Designing a minibinder for an archaeal GIY-YIG domain

A tryptophan offers its broad indole ring from a helix of our target, an archaeal GIY-YIG domain-containing protein. Around it lie basic side chains, leucines and polar loops. Our 74-residue binder approaches with an acidic N-terminal tail and two helices. All structures and changes in binding here are predictions, not measurements.

Target: MDSNELSLLLKGISDWRPFTEYTIRRAPTRPGVYVIRMAGGRRFGRLRGESDILYIGSTEAKKGLRQRLRQYLHPGPTQWTNKRVNQLAKKYEMEVAWYPCDEAGNLEHQLLRRYLEQHDELPPLNHASRKRLKKTLVETIKVSDEGIPEGFSVNNED

Starting binder: DDDDDDDDEKEEEEEDKYYMKTFKRILRMAEKTKNYPRYKDELDIMYIIAKASGNEKALKEMQKAKGKVKKKLQ

A model of the two together, with the target as the first chain:
């Protein structure tokens, strides 16, 4: 799964913006899913195929997408994933897109499952969520080629 | 009490092992296919991610392994 396929699955997640303070200050204060990619059509190899997606995440916190994304730009001393995202942003031009929704954690897991099935591995920065994913992904959640997995409340134009 | 904010803060050592293993696996693919440029960005991404952890021994091992493979492919 690359960013083009993702945009087809989530028709609202096609507005890729630079991964910067300016962008993140304009993110919604709602729950949702977000995706970080390499900018400029830059792709990298996977065990199977290629992708430009570096990270898929979500937040169901009250402060929403804006606060969660801001943490990547201002990582605390023990927030290792945030530090890794921040360090990668210093080397590569990265972009972010988001999809506000209520059941963001479930949607995140569905997207990561699809990614895993296509590439035999998670996005490079998603290492820490593998334990959580294994428990949830075993519970048989279907993902159609046409859109959002059944049973999730998300914006879908169809 | 959102787990997304803190879910990886205490697993640094296991994460370093993951990134080292992944780096070596990708490097082996580059050697086997004789196509290092195909995998260069992926290797650099893994190295940068591991570097954020500050494990200098692991970083030196990664660089040594990379140099060895690049020399074989010349």
């Amino acid at each position: 799964m690359d960013s083009n396929e993702l945009s087809l699955l989530l028709k609202g997640i096609s507005d890729w913006r630079p991964f910067t303070e300016y962008t993140i200050r304009r993110a919604p204060t709602r729950p949702g899913v977000y995706v970080i990619r390499m900018a400029g059509g830059r792709r990298f190899g996977r065990l199977r195929g290629e992708s430009d997606i570096l990270y898929i995440g979500s937040t169901e916190a009250k402060k929403g997408l804006r606060q969660r994304l801001r943490q990547y730009l201002h990582p605390g001393p023990t927030q290792w994933t945030n530090k890794r995202v921040n360090q990668l942003a210093k080397k590569y031009e990265m972009e972010v897109a988001w999809y506000p929704c209520d059941e963001a954690g479930n949607l995140e897991h569905q997207l990561l499952r699809r990614y895993l099935e296509q590439h035999d591995e998670l996005p490079p920065l998603n290492h820490a969520s593998r334990k959580r994913l294994k428990k949830t992904l075993v519970e048989t959640i279907k993902v159609s080629d046409e859109g959002i997995p059944e049973g999730f409340s998300v914006n879908n134009e169809d | 009490d959102d787990d997304d904010d803190d879910d990886d803060e205490k697993e640094e050592e296991e994460e370093d092992k993951y990134y080292m293993k992944t780096f070596k696996r990708i490097l082996r693919m580059a050697e086997k296919t004789k196509n290092y440029p195909r995998y260069k960005d992926e290797l650099d991404i893994m190295y940068i991610i591991a570097k954020a952890s500050g494990n200098e021994k692991a970083l030196k091992e990664m660089q040594k392994a990379k140099g060895k493979v690049k020399k074989k492919l010349q």

Mutations are always in the binder. Each mutant is compared with the parent, the best design so far.

1. Problem: With E9Y+M29Y, is binding tightened or loosened? Solution: Seemingly neither, by prediction. In the binder's first helix, Y9 only grazes the target's W80, where E9 had no lasting partner, and Y29 rests on the target's L47 as M29 did. The binder shifts, but the rings appear to add little. The parent stays.

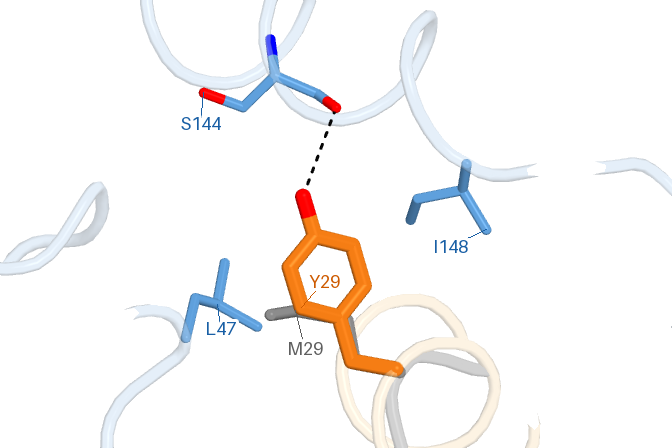
M29Y near the target's L47, S144 and I148, with the old side chain gray, the new one orange and target residues blue. These views use one predicted model apiece and draw its polar contacts as dashes; the description keeps to bonds found in a majority of the models.

2. Problem: Is D4N+D8A+E11Q worth making? Solution: Not for binding; no change is expected. The binder moves, tail position 4 loses its links to the target's R68 and R132, and Q11 gives up a salt bridge to the target's K131. Position 8 still skims the target's W80. These charges seem dispensable, and we keep the parent.

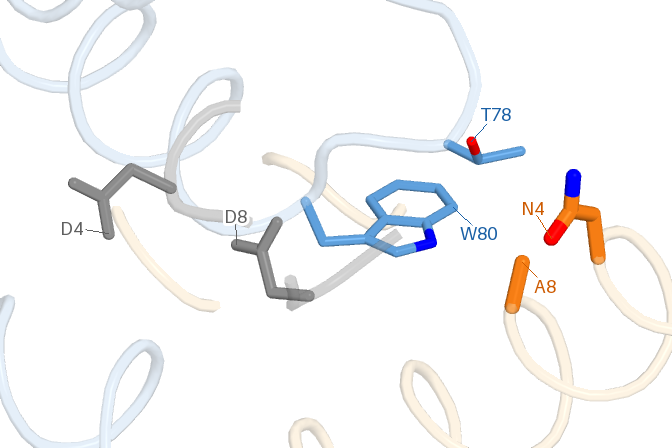
D4N+D8A beside the target's T78 and W80.

3. Problem: Would E14M outcompete the parent for the target? Solution: Plausibly not; they are modelled as evenly matched. The first-helix glutamate pairs with the target's K131, while methionine finds no partner. That bridge probably contributes little, as is common for exposed ion pairs. The parent stands.

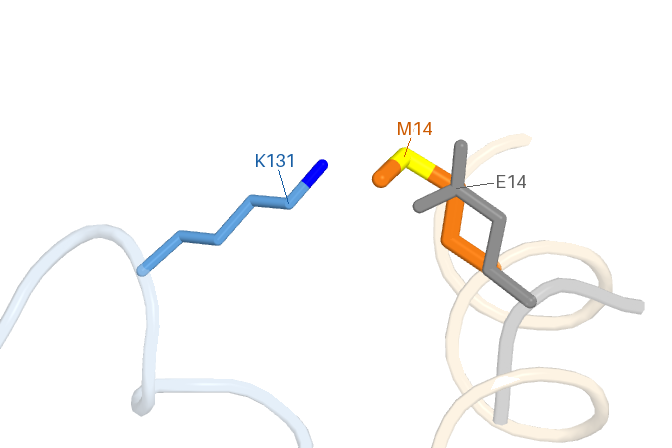
E14M with the target's K131.

4. Problem: Is binding gained or reduced with D1N? Solution: Gained, the prediction says. The previously unattached tip of the tail now hydrogen-bonds to the target's E60 and, through its backbone, E108. The binder's D2 also engages the target's Y34 and Y55. Removing a negative charge probably lets the tail settle near these glutamates. This mutant becomes the parent.

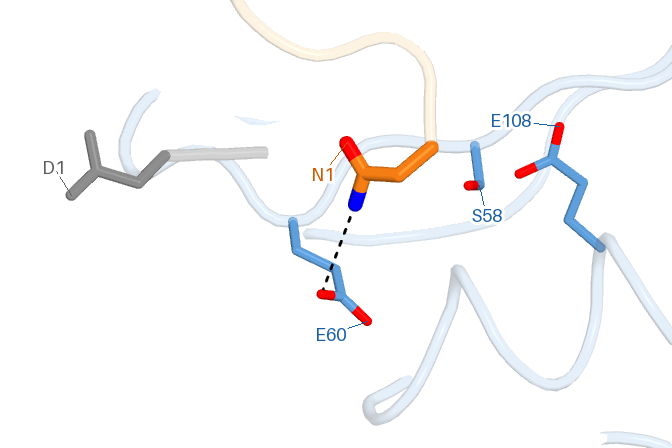
D1N among the target's S58, E60 and E108.

5. Problem: Does Y19I tighten or loosen binding? Solution: Neither, by the look of the model. The first-helix tyrosine lies against the target's R84 and H127, and isoleucine reaches neither. New contacts elsewhere, such as the binder's D7 with the target's T78, may compensate. We retain Y19.

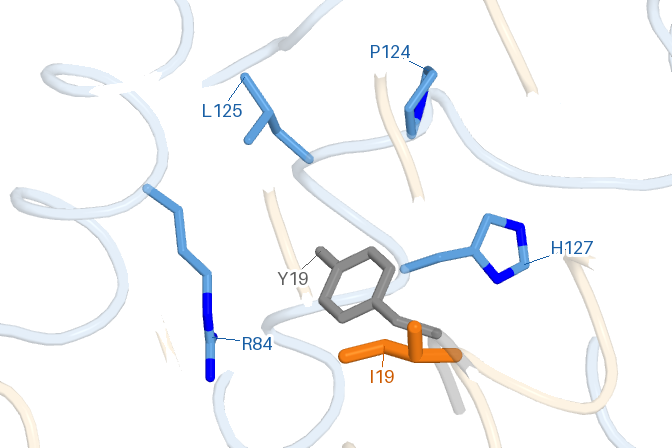
Y19I near the target's R84, P124, L125 and H127.

6. Problem: What about D7M+E15S+M46I: worth it? Solution: Probably, yes; a large gain in binding is predicted. In the tail, D7 touches the target's W80 and hydrogen-bonds to W80 and T81. M7 instead lies across W80 and S129 and pairs backbones with the target's T78, while the binder's D5 takes over the hydrogen bonds. S15 trades a salt bridge to the target's R84 for hydrogen bonds to R84 and the A128 backbone. Second-helix position 46 loosens its contact with the target's P124. Methionine plausibly suits the indole better than aspartate, but we cannot apportion credit. All three carry forward.

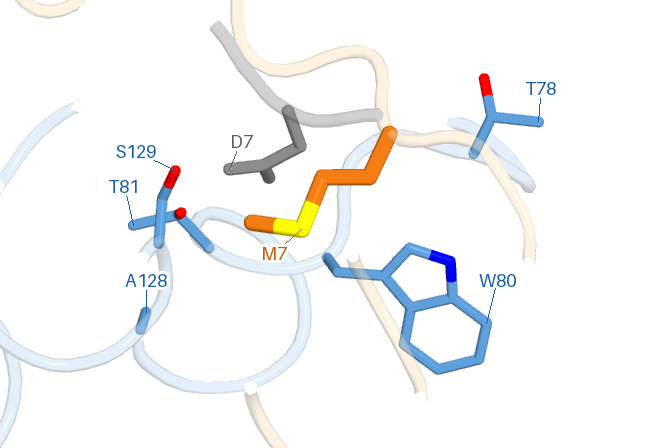
D7M with the target's T78, W80, T81, A128 and S129.

7. Problem: Would T22Q beat the parent to the target? Solution: Yes, by prediction it would. Threonine in the first helix makes no lasting contact, whereas the longer glutamine just reaches the target's E121. The binder's R25 gains a hydrogen bond to the target's D120 backbone, and its N1 regains one to E60. A neutral donor may suit this acidic loop. Q22 joins the parent.

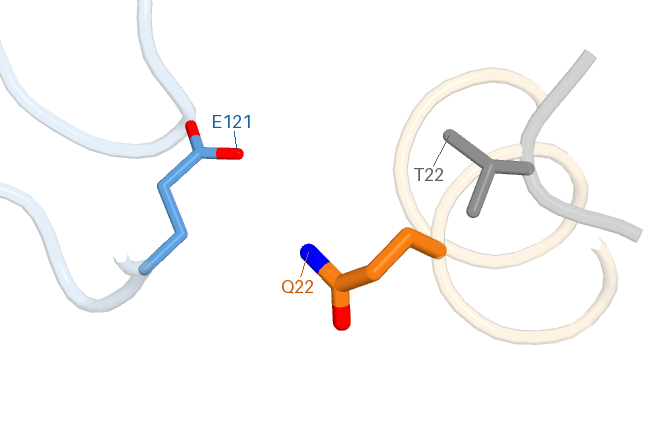
T22Q beside the target's E121.

8. Problem: With E42A+A52V, is binding gained or reduced? Solution: Gained, as computed. Both sit in the second helix. A42 surrenders a salt bridge to the target's R46 but ends an unfavorable approach to its E121, and the binder's R38, Y39 and D41 gain contacts with the target's F44 and G45. V52 keeps alanine's contacts with the target's K83, R84 and Q87 and adds W80. Relieved repulsion, fuller packing or both could explain it. We adopt the pair.

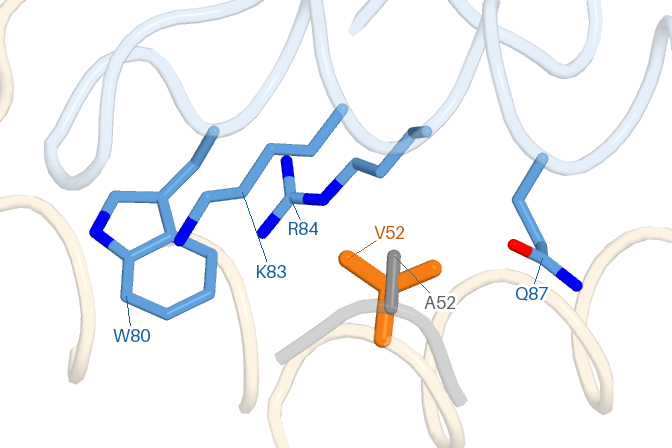
A52V against the target's W80, K83, R84 and Q87.

9. Problem: With Y39W+A42D, is the hold on the target tightened or loosened? Solution: Loosened, by the look of the prediction. W39 leaves the target's G45 for L47 and F152. D42 restores both the bridge to the target's R46 and the repulsion with E121, and the binder's R38 loses its backbone bond to G45. An acid here may cost more than it earns, though the tryptophan could be responsible. The parent stays.

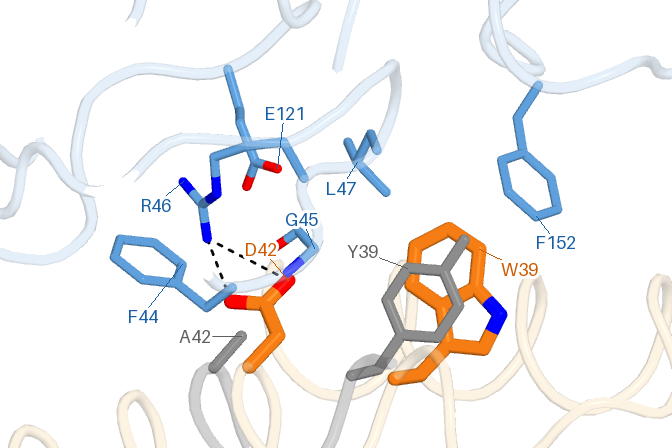
Y39W+A42D around the target's F44, G45, R46, L47, E121 and F152.

10. Problem: Is D41E worth the change? Solution: Not for binding, which is expected to hold level. Either acid in this second-helix position bridges to the target's R42 and touches F44, so the extra methylene seems to offer nothing new. We keep D41.

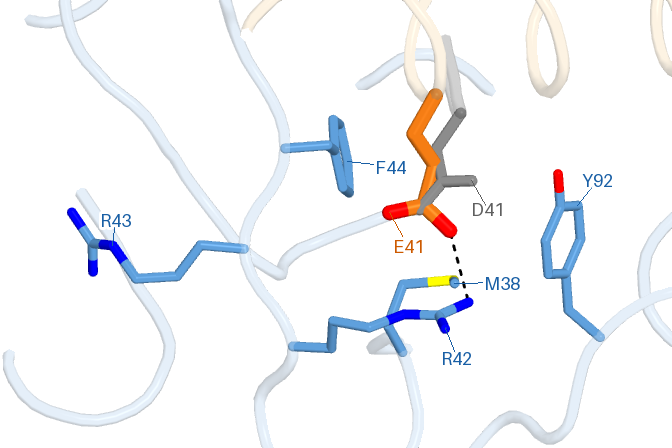
D41E near the target's R42, F44 and Y92.

11. Problem: Would E14S+I45R+V52A outcompete the parent? Solution: No, it is predicted to lose heavily. The binder changes position. R45 abandons the target's L88 and Y92 for L47 and I148, A52 loses all of valine's contacts, and S14 loses a faint touch on the target's S129. The tail also releases the target's T78 and W80. Since earlier parents tolerate A52, charge in a hydrophobic patch is the likeliest cause, though it is not isolated. We discard this mutant.

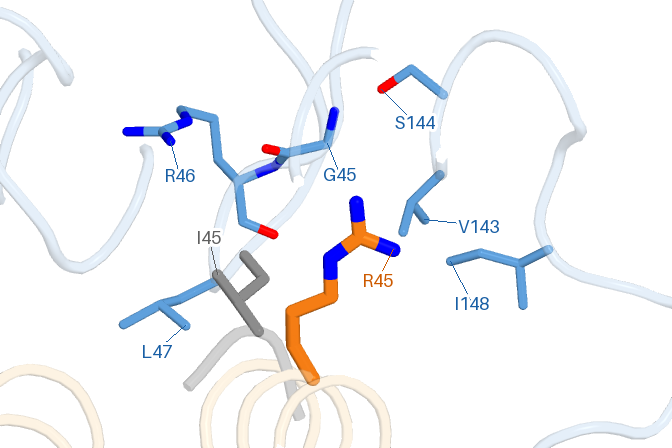
I45R with the target's G45, R46, L47 and I148.

12. Problem: Is binding gained or reduced with M7F+I45V+V52F? Solution: Reduced, according to the model. F7 keeps the target's T78 and W80 but loses H127. V45 retains the target's L88 and Y92, adding L54 and P124. F52 holds the target's W80 and K83 but loses R84 and Q87. Rigid rings may fit poorly around the indole. The parent stands.

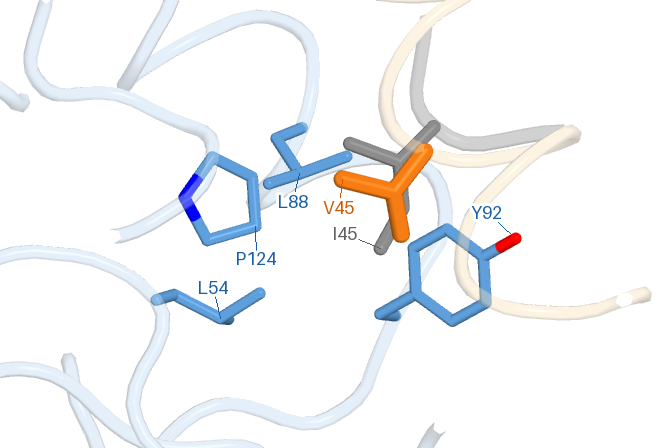
I45V among the target's L54, L88, Y92 and P124.

13. Problem: Does D6R make binding tighter or looser? Solution: Seemingly neither, as modelled. The tail aspartate hydrogen-bonds to the target's T78, which arginine merely brushes. The binder's M7 loses its backbone bond there while its D5 gains one to the target's W80, perhaps an even exchange. We keep D6.

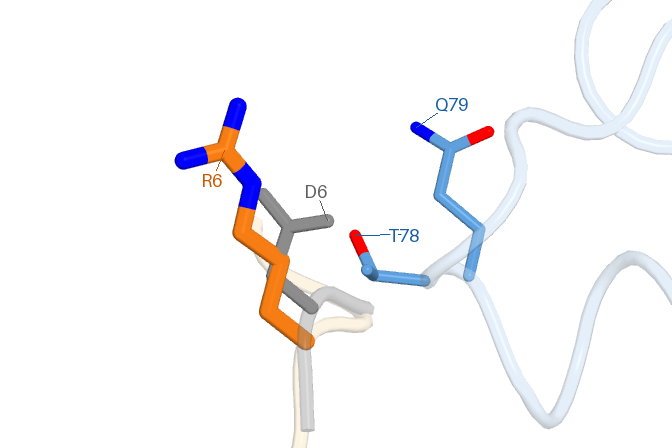
D6R beside the target's T78 and Q79.

14. Problem: Consider D5G+E12L: is it worthwhile? Solution: Not for binding; no change is predicted. D5 meets the target from Q79 to N82, whereas glycine keeps only a backbone bond to W80. The binder's D2 also loses the target's Y34. L12 leans on the target's W80 as E12 does. Leucine might offset the losses, but the contacts do not settle this. The parent stays.

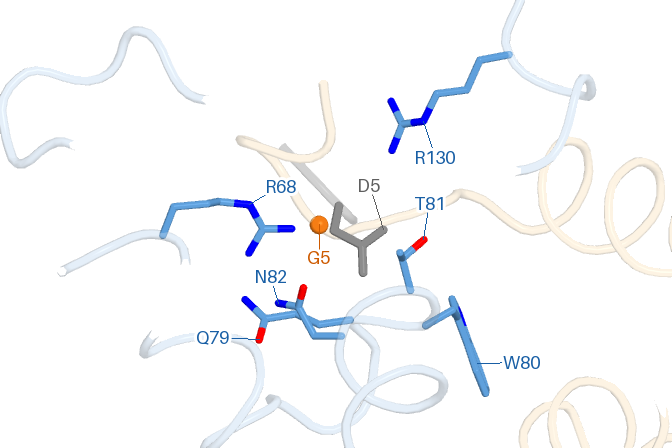
D5G near the target's Q79, W80, T81 and N82.

15. Problem: Would I45L win the target from the parent? Solution: Plausibly not; the prediction has them level. Leucine preserves the contacts with the target's L88 and Y92 and adds F44 and L54. This patch apparently accepts either branching pattern. We retain I45.

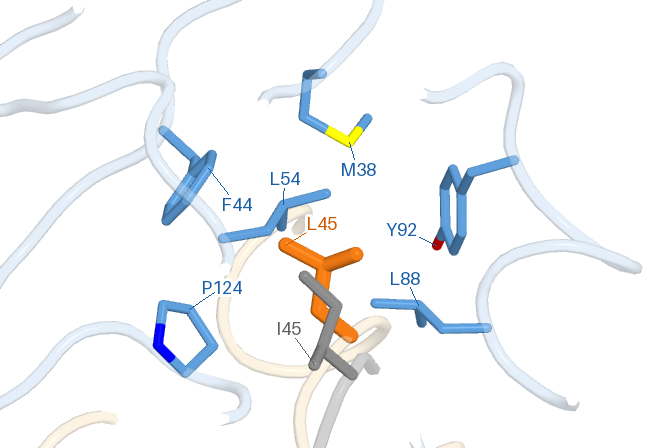
I45L among the target's F44, L54, L88 and Y92.

16. Problem: Is binding gained or reduced with I45V alone? Solution: Neither; it is computed as about unchanged. Valine still covers the target's L88 and Y92 and also touches L54. This suggests that the loss in mutant 12 involves M7F, V52F or both. The parent stands.

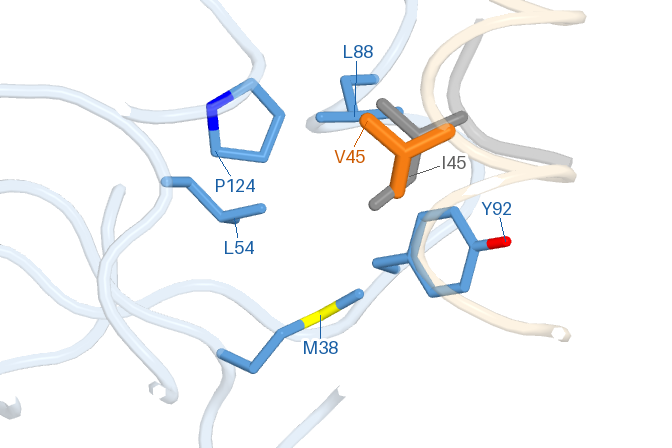
I45V with the target's M38, L54, L88, Y92 and P124.

The best design is mutant 8, carrying D1N+D7M+E15S+T22Q+E42A+M46I+A52V. It is predicted to bind far better than the start, with a confidently modelled interface.

Final binder: NDDDDDMDEKEEEESDKYYMKQFKRILRMAEKTKNYPRYKDALDIIYIIAKVSGNEKALKEMQKAKGKVKKKLQ

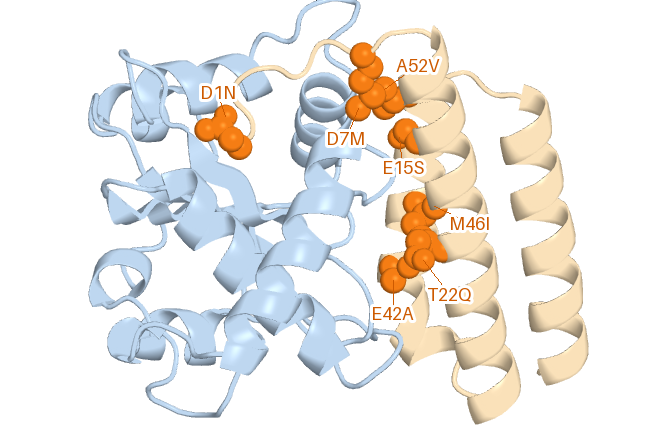
The final complex, with the target pale blue, the binder pale orange and side chains that differ from the start as orange spheres.

What, then, does this target want? The predictions favor aliphatic side chains along the binder's second helix. Isoleucine, leucine or valine at 45 covers the target's L88 and Y92, while the binder's I48 and I49 extend that surface toward the target's K91 and L125. The target's W80 is flanked by the binder's flexible M7 and compact V52, although neither is tested alone.

At the edges, they favor neutral polar groups: the binder's N1 near the target's E108, Q22 near E121 and, less certainly, S15 at R84. A small, uncharged residue at binder position 42 and an acid at 41 appear to suit the target's loop from R42 to R46.

The mutants predicted to lose binding counsel against arginine at 45, phenylalanines at 7 and 52 together, and an acid at 42 combined with tryptophan at 39. Salt bridges to the target's K131 and R132 seem to earn little.